User: The target is a response regulatory domain-containing protein from Sphingobacterium.

Target sequence: MHQHTLIVDDNRLNHFILDFLLRNSNSEIQPISYYNGFEVIEKLKQSDGPQEKFLIFLDINMPVINGWQVLEFIEESDLLENIKVIILTSEVTPQIKNRAFSYNSVINFVEKPINKEKIMELIDCE

Starting nanobody, numbered sequentially along the chain: QVQLQESGGGLVQAGGSLRLSCAASGSIFRILAMGWYRQAPGKEREQVAGISSDGEIKYADSVKGRFTISRDNDTVYLQMNSLKPEDTAVYYCAALVILSRSSGRKDLYWGQGTQVTVSS

Predicted starting complex, target first:
């Protein structure tokens, strides 16, 4: 089983921070960056089949195609069993958290800013 | 099935303008978002602009202030002003749609692309 780690966020600084933290936590992790919902949906549609697994760090607040629409795409897709999502967001309410966990792909919900200690916990959980 | 057809590309001198259009056709239930992407030779495809069904708009930093995206029903437009040689690329239209309301299935479609060439 081989897992692909994706970072999906429209803010380039968030990619730099998270990519740095992931690589320093596990040197075998080579995250792939997507800066909008169109790109990540295209990637997921092009999956090499049921043997590929994805761990996606997903920002909710993206313009045009937001994280909720990405989650809805995943929920409706044949890939659902192969995709795990960690939500990263700076705006947290109980309502947003409850909505996030209503999606079967979501395994964790984390408030920004994220640090190395939290990344280590998330990687161990997947 | 949804088909996206771009038009309006061509050759233009630096400082000039072009207007791209992309018409969606076929049996579509609702368009959630449309956008423009471009791919220059030897580079990865990048987002240029996007517009959601509720009117939210995003531009790439490299085109902000020069390009304007707009939408009229199932057609999206990209007005490109003050064009530069680095804007030379194949421009692609993309749309995220709901194919059936009862199933709620979302799918992403791409056009075939239209060449924009900006001479110095």
């Amino acid at each position: 089983m081989h897992q692909h780690t994706l970072i999906v966020d429209d803010n380039r600084l968030n990619h730099f921070i998270l990519d740095f933290l992931l690589r320093n936590s596990n040197s075998e992790i080579q995250p792939i960056s997507y800066y909008n919902g169109f790109e990540v949906i295209e990637k997921l549609k092009q999956s090499d089949g049921p043997q590929e697994k994805f761990l996606i760090f997903l920002d909710i607040n993206m313009p045009v195609i937001n994280g909720w629409q990405v989650l809805e795409f995943i929920e409706e897709s044949d890939l659902l069993e192969n995709i795990k999502v960690i939500i990263l967001t700076s705006e947290v309410t109980p309502q947003i958290k409850n909505r996030a966990f209503s999606y079967n792909s979501v395994i964790n919900f984390v408030e920004k800013p994220i640090n190395k200690e939290k990344i280590m916990e998330l990687i161990d959980c997947e | 099935q949804v088909q996206l057809q771009e038009s309006g590309g061509g050759l233009v001198q630096a400082g000039g303008s072009l207007r791209l259009s992309c018409a969606a056709s076929g049996s579509i239930f609702r368009i959630l978002a449309m956008g423009w992407y471009r791919q220059a030779p030897g580079k990865e495809r990048e987002q240029v602009a996007g517009i959601s069904s509720d009117g939210e708009i995003k531009y790439a930093d490299s085109v902000k202030g020069r390009f304007t995206i707009s939408r009229d029903n199932d057609t999206v437009y990209l007005q490109m002003n003050s064009l530069k040689p680095e804007d030379t690329a194949v421009y692609y239209c993309a749309a995220l749609v709901i194919l059936s309301r009862s199933s709620g299935r979302k799918d992403l479609y791409w056009g075939q692309g239209t060449q924009v060439t900006v001479s110095s």

All outcomes are computed from predicted structures, so nothing here is measured.

What do G50Q and R105Y do to the nanobody?

Model: They are predicted to weaken binding. CDR2 gains a polar side chain and CDR3 trades a charge for an aromatic ring, but neither design docks convincingly, so contacts cannot explain the result. The starting sequence remains the parent.

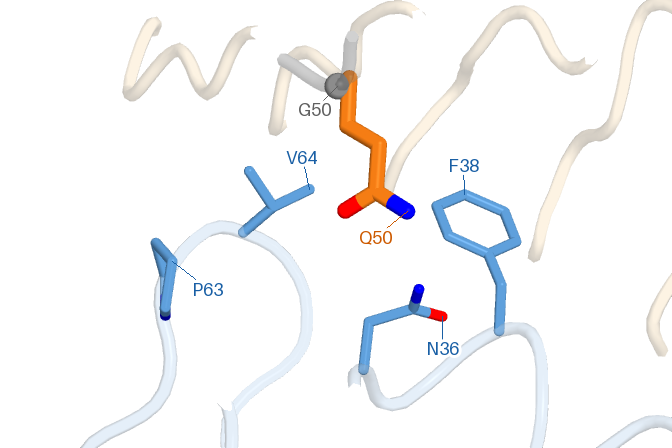
G50Q, with the old side chain in gray, the new in orange, and target N36, F38, P63 and V64 in blue. Dashes in these pictures mark polar contacts in a single prediction; some don't hold up in repeat predictions, and the text doesn't count them.

User: What about D107L?

Model: Predicted affinity decreases, and the change is dropped. Leucine removes a negative charge from CDR3, though with both placements uncertain, no particular contact can be blamed.

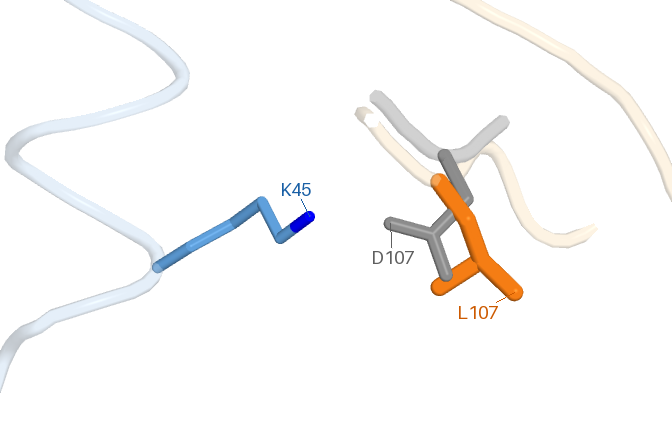
D107L with target K45.

User: And A94V?

Model: The modelled interface improves. The nanobody now takes a defined position, with this CDR3 valine against target F38. Its extra methyl groups plausibly fill space beside the aromatic ring. This variant becomes the parent.

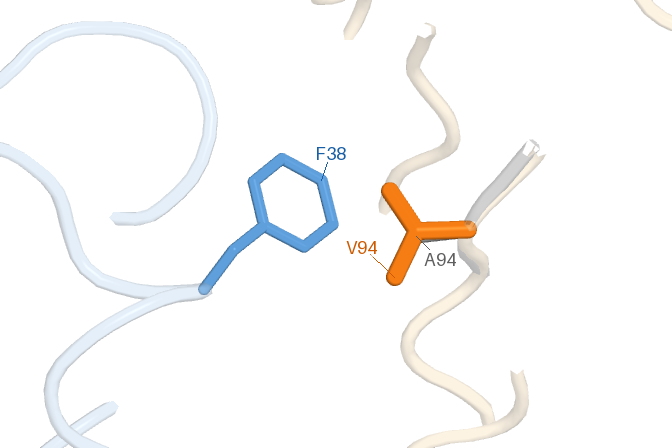
A94V with target F38.

User: How do R105P and K106R fare?

Model: They are predicted to strengthen binding greatly, and both are carried forward. In CDR3, position 105 only grazes target E76 either way. R106 keeps lysine's salt bridges to target E72 and E76 and its backbone hydrogen bond to E76, and adds contact with target F73. Binder K58 loses a salt bridge to target D10. Arginine's flat charged group may suit this acidic, aromatic patch, and proline may stiffen the loop, but their effects are not separated.

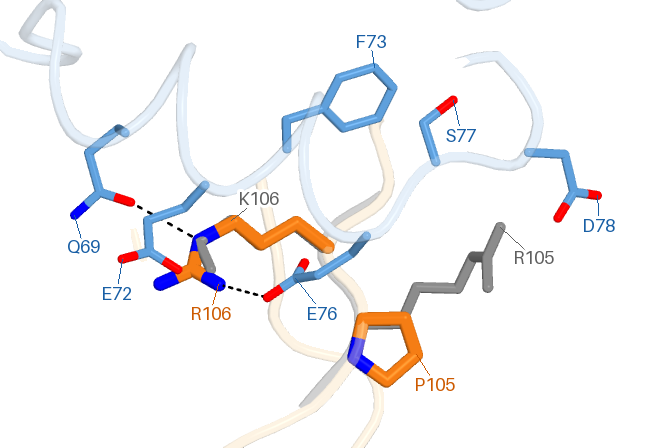
K106R and R105P with target Q69, E72, F73 and E76.

User: What happens with I51Q and V94M?

Model: This pair is computed to be highly unfavorable. CDR2 position 51 still brushes target V64, and M94 still meets target F38, but framework Y37 loses its hydrogen bond and packing with target E39. The longer methionine might nudge the framework away, or glutamine might unsettle CDR2.

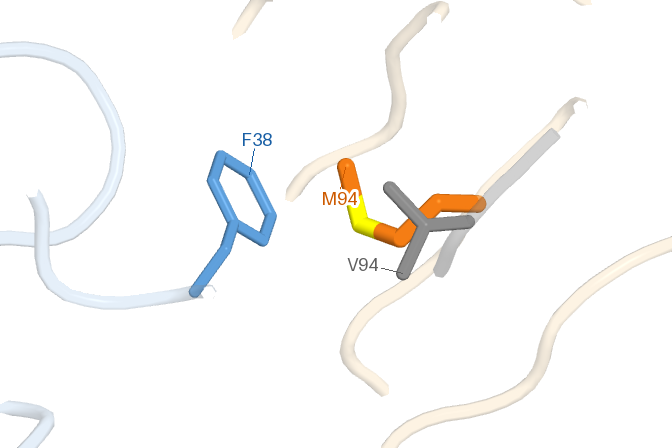
V94M with target F38.

User: And G104Q with L108Q?

Model: The modelled interface deteriorates sharply, leaving no reliable placement. In the parent's CDR3, G104 skims target E76, while L108 rests against target F38, I41 and E42. Polar glutamine probably suits that largely hydrophobic patch poorly, though losing glycine's flexibility could also matter.

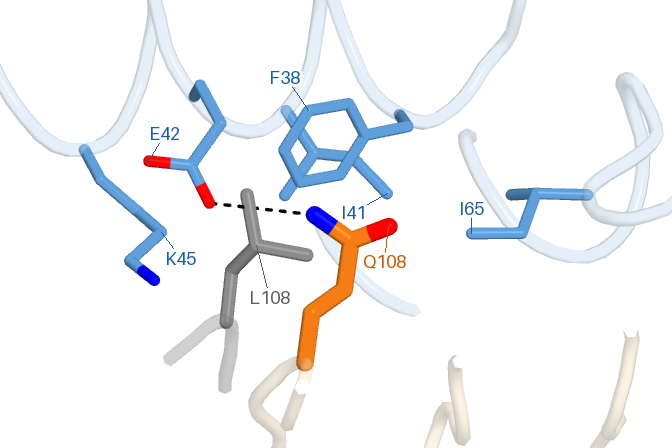
L108Q with target F38, I41, E42, K45 and I65.

User: What do I51T and R106Q do?

Model: Predicted affinity decreases steeply. T51 stays marginal to target V64. Q106 still lies against target E72 and F73, but both salt bridges and the backbone hydrogen bond disappear. Binder Y37 loses its hydrogen bond to target E39, while binder K58 regains its bridge to target D10. This suggests that the acidic patch needs a positive partner, although I51T may contribute.

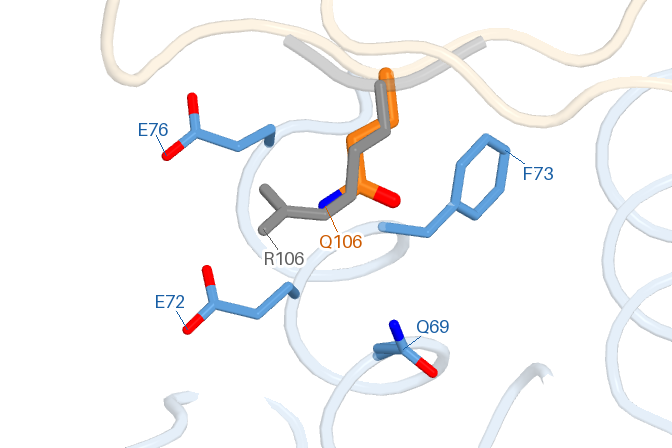
R106Q with target Q69, E72, F73 and E76.

User: How about I57L and L96P?

Model: They are predicted to be very harmful, and the docking becomes uncertain. The parent's I57, in CDR2, hardly reaches target V64, whereas L96, in CDR3, nestles against target I41 and I65. Proline could both remove that hydrophobic contact and distort the loop's base.

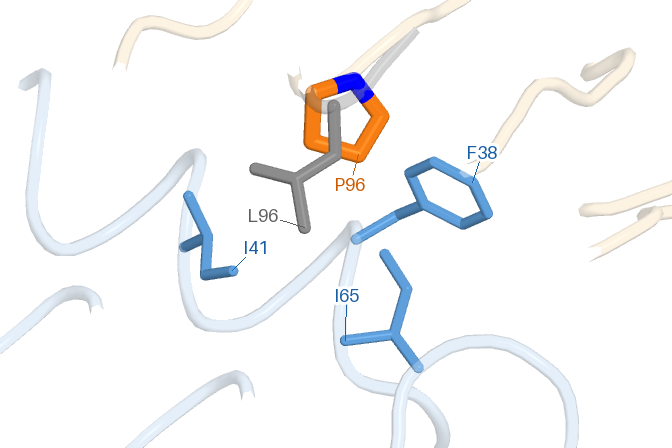
L96P laid onto the parent's pose, with target F38, I41 and I65.

User: And I57K with L108S?

Model: This variant is predicted to weaken binding considerably. Position 57 remains peripheral to target V64. S108 keeps the backbone hydrogen bond to target K45 and adds another bond to it, but gives up leucine's packing against target F38, I41 and E42. Binder Y37 and Q47 lose hydrogen bonds to target E39 and N36, while binder K58 again pairs with target D10. The polar gains apparently cannot offset these losses.

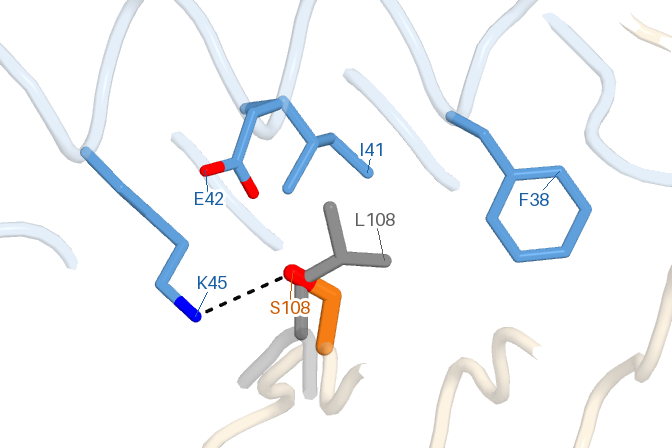
L108S with target F38, I41, E42 and K45.

User: What comes of A33F and E56I?

Model: They are computed to be strongly unfavorable, with no settled binding mode. In the parent, CDR1's A33 sits against target F38 and I65, while CDR2's E56 contacts target P63 and hydrogen-bonds to the backbone of target V64. Phenylalanine may crowd alanine's space, and isoleucine's side chain cannot make that bond.

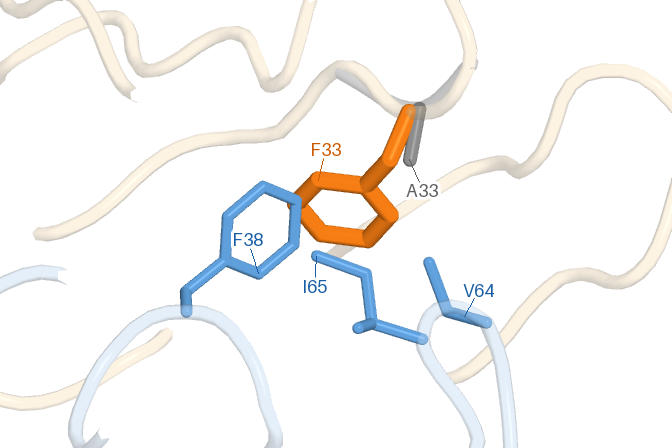
A33F laid onto the parent's pose, with target F38, V64 and I65.

User: What about A95V and L108Y?

Model: The modelled interface deteriorates badly, and the nanobody's position becomes unclear. In the parent's CDR3, A95 only brushes target F38, while L108 fits against it and target I41. Both replacements add bulk, so crowding is a plausible cause.

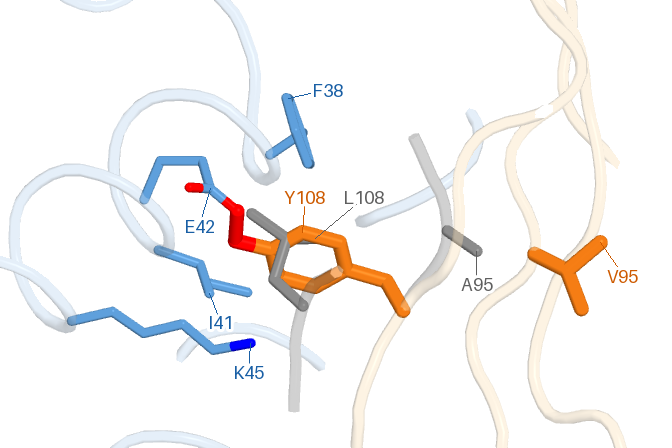
L108Y and A95V with target F38, I41, E42 and K45.

User: And D54G with S103T?

Model: Predicted affinity increases, making this variant the parent. Neither position 54 in CDR2 nor 103 in CDR3 touches the target consistently, before or after, so contacts do not explain the gain. Altered loop shape, or less negative charge near an acidic surface, might contribute.

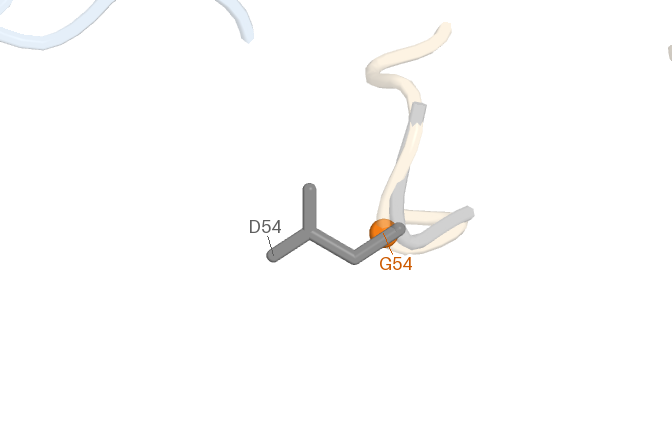
D54G, with no target residue close enough to draw.

User: What does S52F do?

Model: It is predicted to be very harmful. The parent's small CDR2 serine lies against target V64, and with phenylalanine no dependable complex emerges. Although valine is hydrophobic, there seems to be too little room here for a ring.

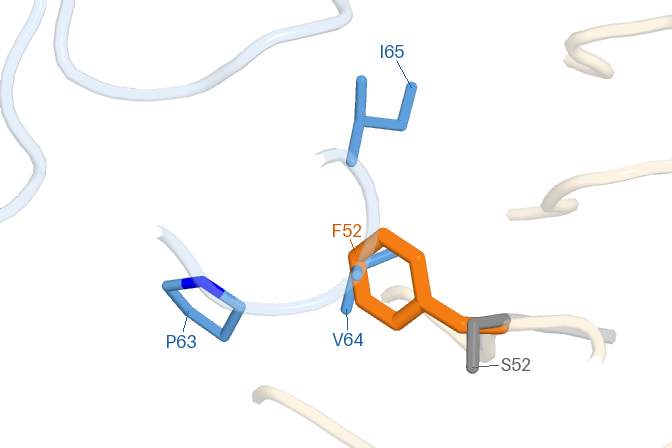
S52F laid onto the parent's pose, with target P63, V64 and I65.

User: How do K58Y and R106L fare?

Model: Predicted affinity decreases markedly, and the placement is unresolved. The parent's K58, in CDR2, leans on target P63, while R106 contacts target E72 and F73 and forms a salt bridge with E76. Both changes remove positive charge, which probably suits this acidic site poorly.

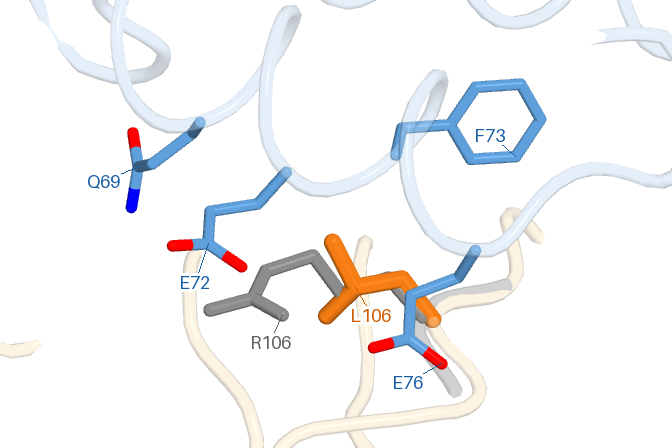
R106L with target Q69, E72, F73 and E76.

User: And V94A with P105R?

Model: Restoring these starting residues is predicted to weaken binding greatly. A94 still meets target F38, R105 grazes target E76 as proline does, and binder Q47 gains packing against target N36, so contacts explain little. Valine's fuller shape, proline's rigidity or both may matter.

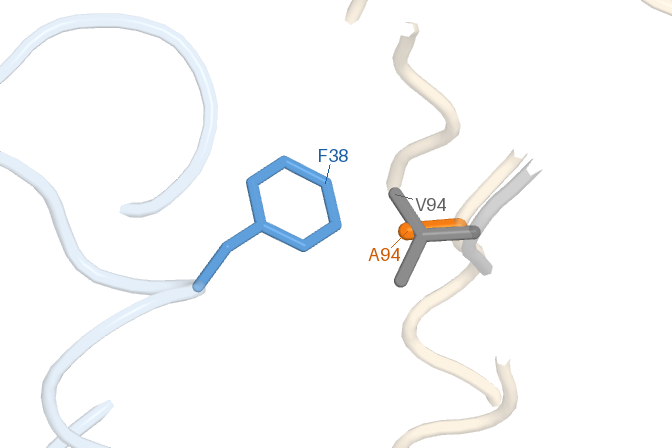
V94A with target F38.

User: What happens with D107G?

Model: The change is computed to be highly unfavorable, leaving no convincing fit. The parent's D107 forms a salt bridge with target K45. Glycine cannot supply that charge and may also loosen CDR3.

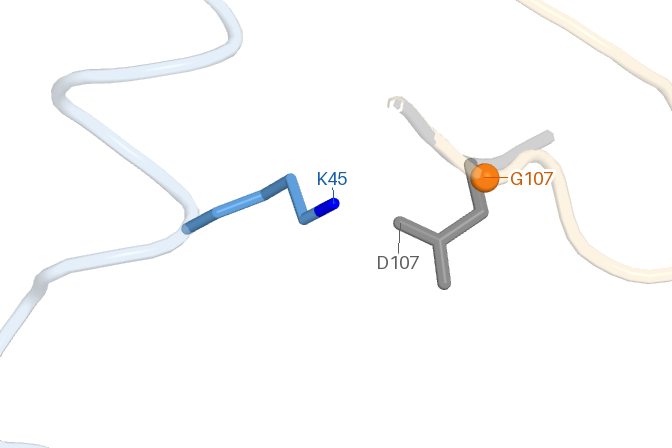
D107G with target K45.

User: How about I51P and G104S?

Model: The modelled interface deteriorates severely, and the docking is ambiguous. The parent's I51 and G104 only skim target V64 and E76, respectively, so a backbone effect seems likelier than lost contact. Proline could disrupt the CDR2 strand, and serine could hinder a turn that needs glycine.

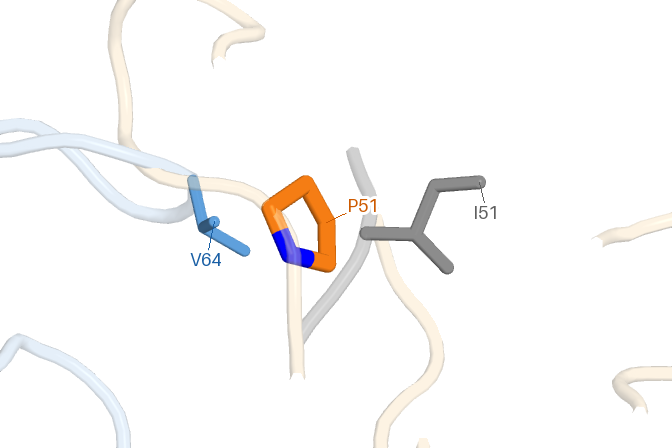
I51P laid onto the parent's pose, with target V64.

User: And G35Y with L96I?

Model: Together they are predicted to be very harmful, with no clear placement. In the parent, CDR1's G35 just reaches target F38, and L96 lies against target I41 and I65. Tyrosine may overfill this region, while isoleucine's different branching may spoil the fit.

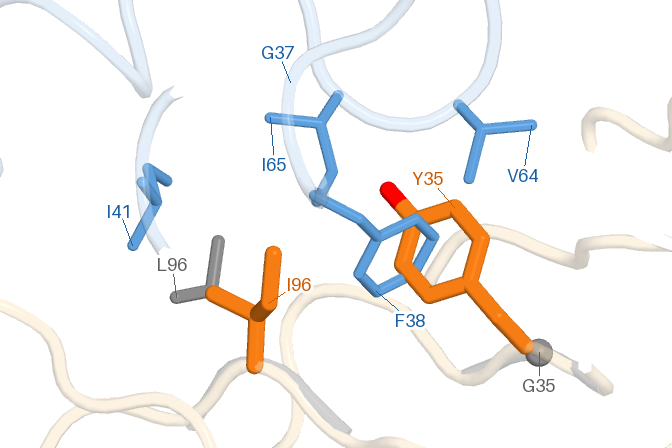
L96I and G35Y laid onto the parent's pose, with target F38, I41, V64 and I65.

User: Which design is best overall?

Model: The variant carrying D54G, A94V, S103T, R105P and K106R. It is predicted to bind far better than the start, with moderate confidence in its modelled interface.

Its sequence: QVQLQESGGGLVQAGGSLRLSCAASGSIFRILAMGWYRQAPGKEREQVAGISSGGEIKYADSVKGRFTISRDNDTVYLQMNSLKPEDTAVYYCVALVILSRSTGPRDLYWGQGTQVTVSS

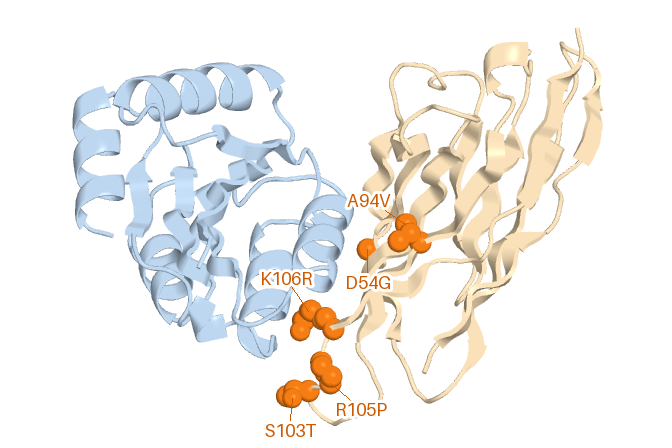
The final complex, with the target in pale blue, the binder in pale orange and side chains that differ from the start as orange spheres.

User: What does this target want from a binder?

Model: The predictions favor closely fitted aliphatic side chains over target F38, I41 and I65, supplied by binder A33, V94, L96 and L108. Beside them, they favor complementary charges: binder R106 at target E72, F73 and E76, and binder D107 opposite target K45.

Along the target's P63 and V64 loop, the favored binder has a small S52, a hydrogen-bonding E56 and a long K58. Its framework adds hydrogen bonds, from Y37 and Q47 to target N36 and from W110 to target E42.

The predictions argue against a bulky ring at binder position 52 and against losing the acid at 107. Less certainly, because those changes come in pairs, they disfavor crowding the hydrophobic center, making 108 polar, neutralizing 106, replacing G104, or putting proline at 51 or 96.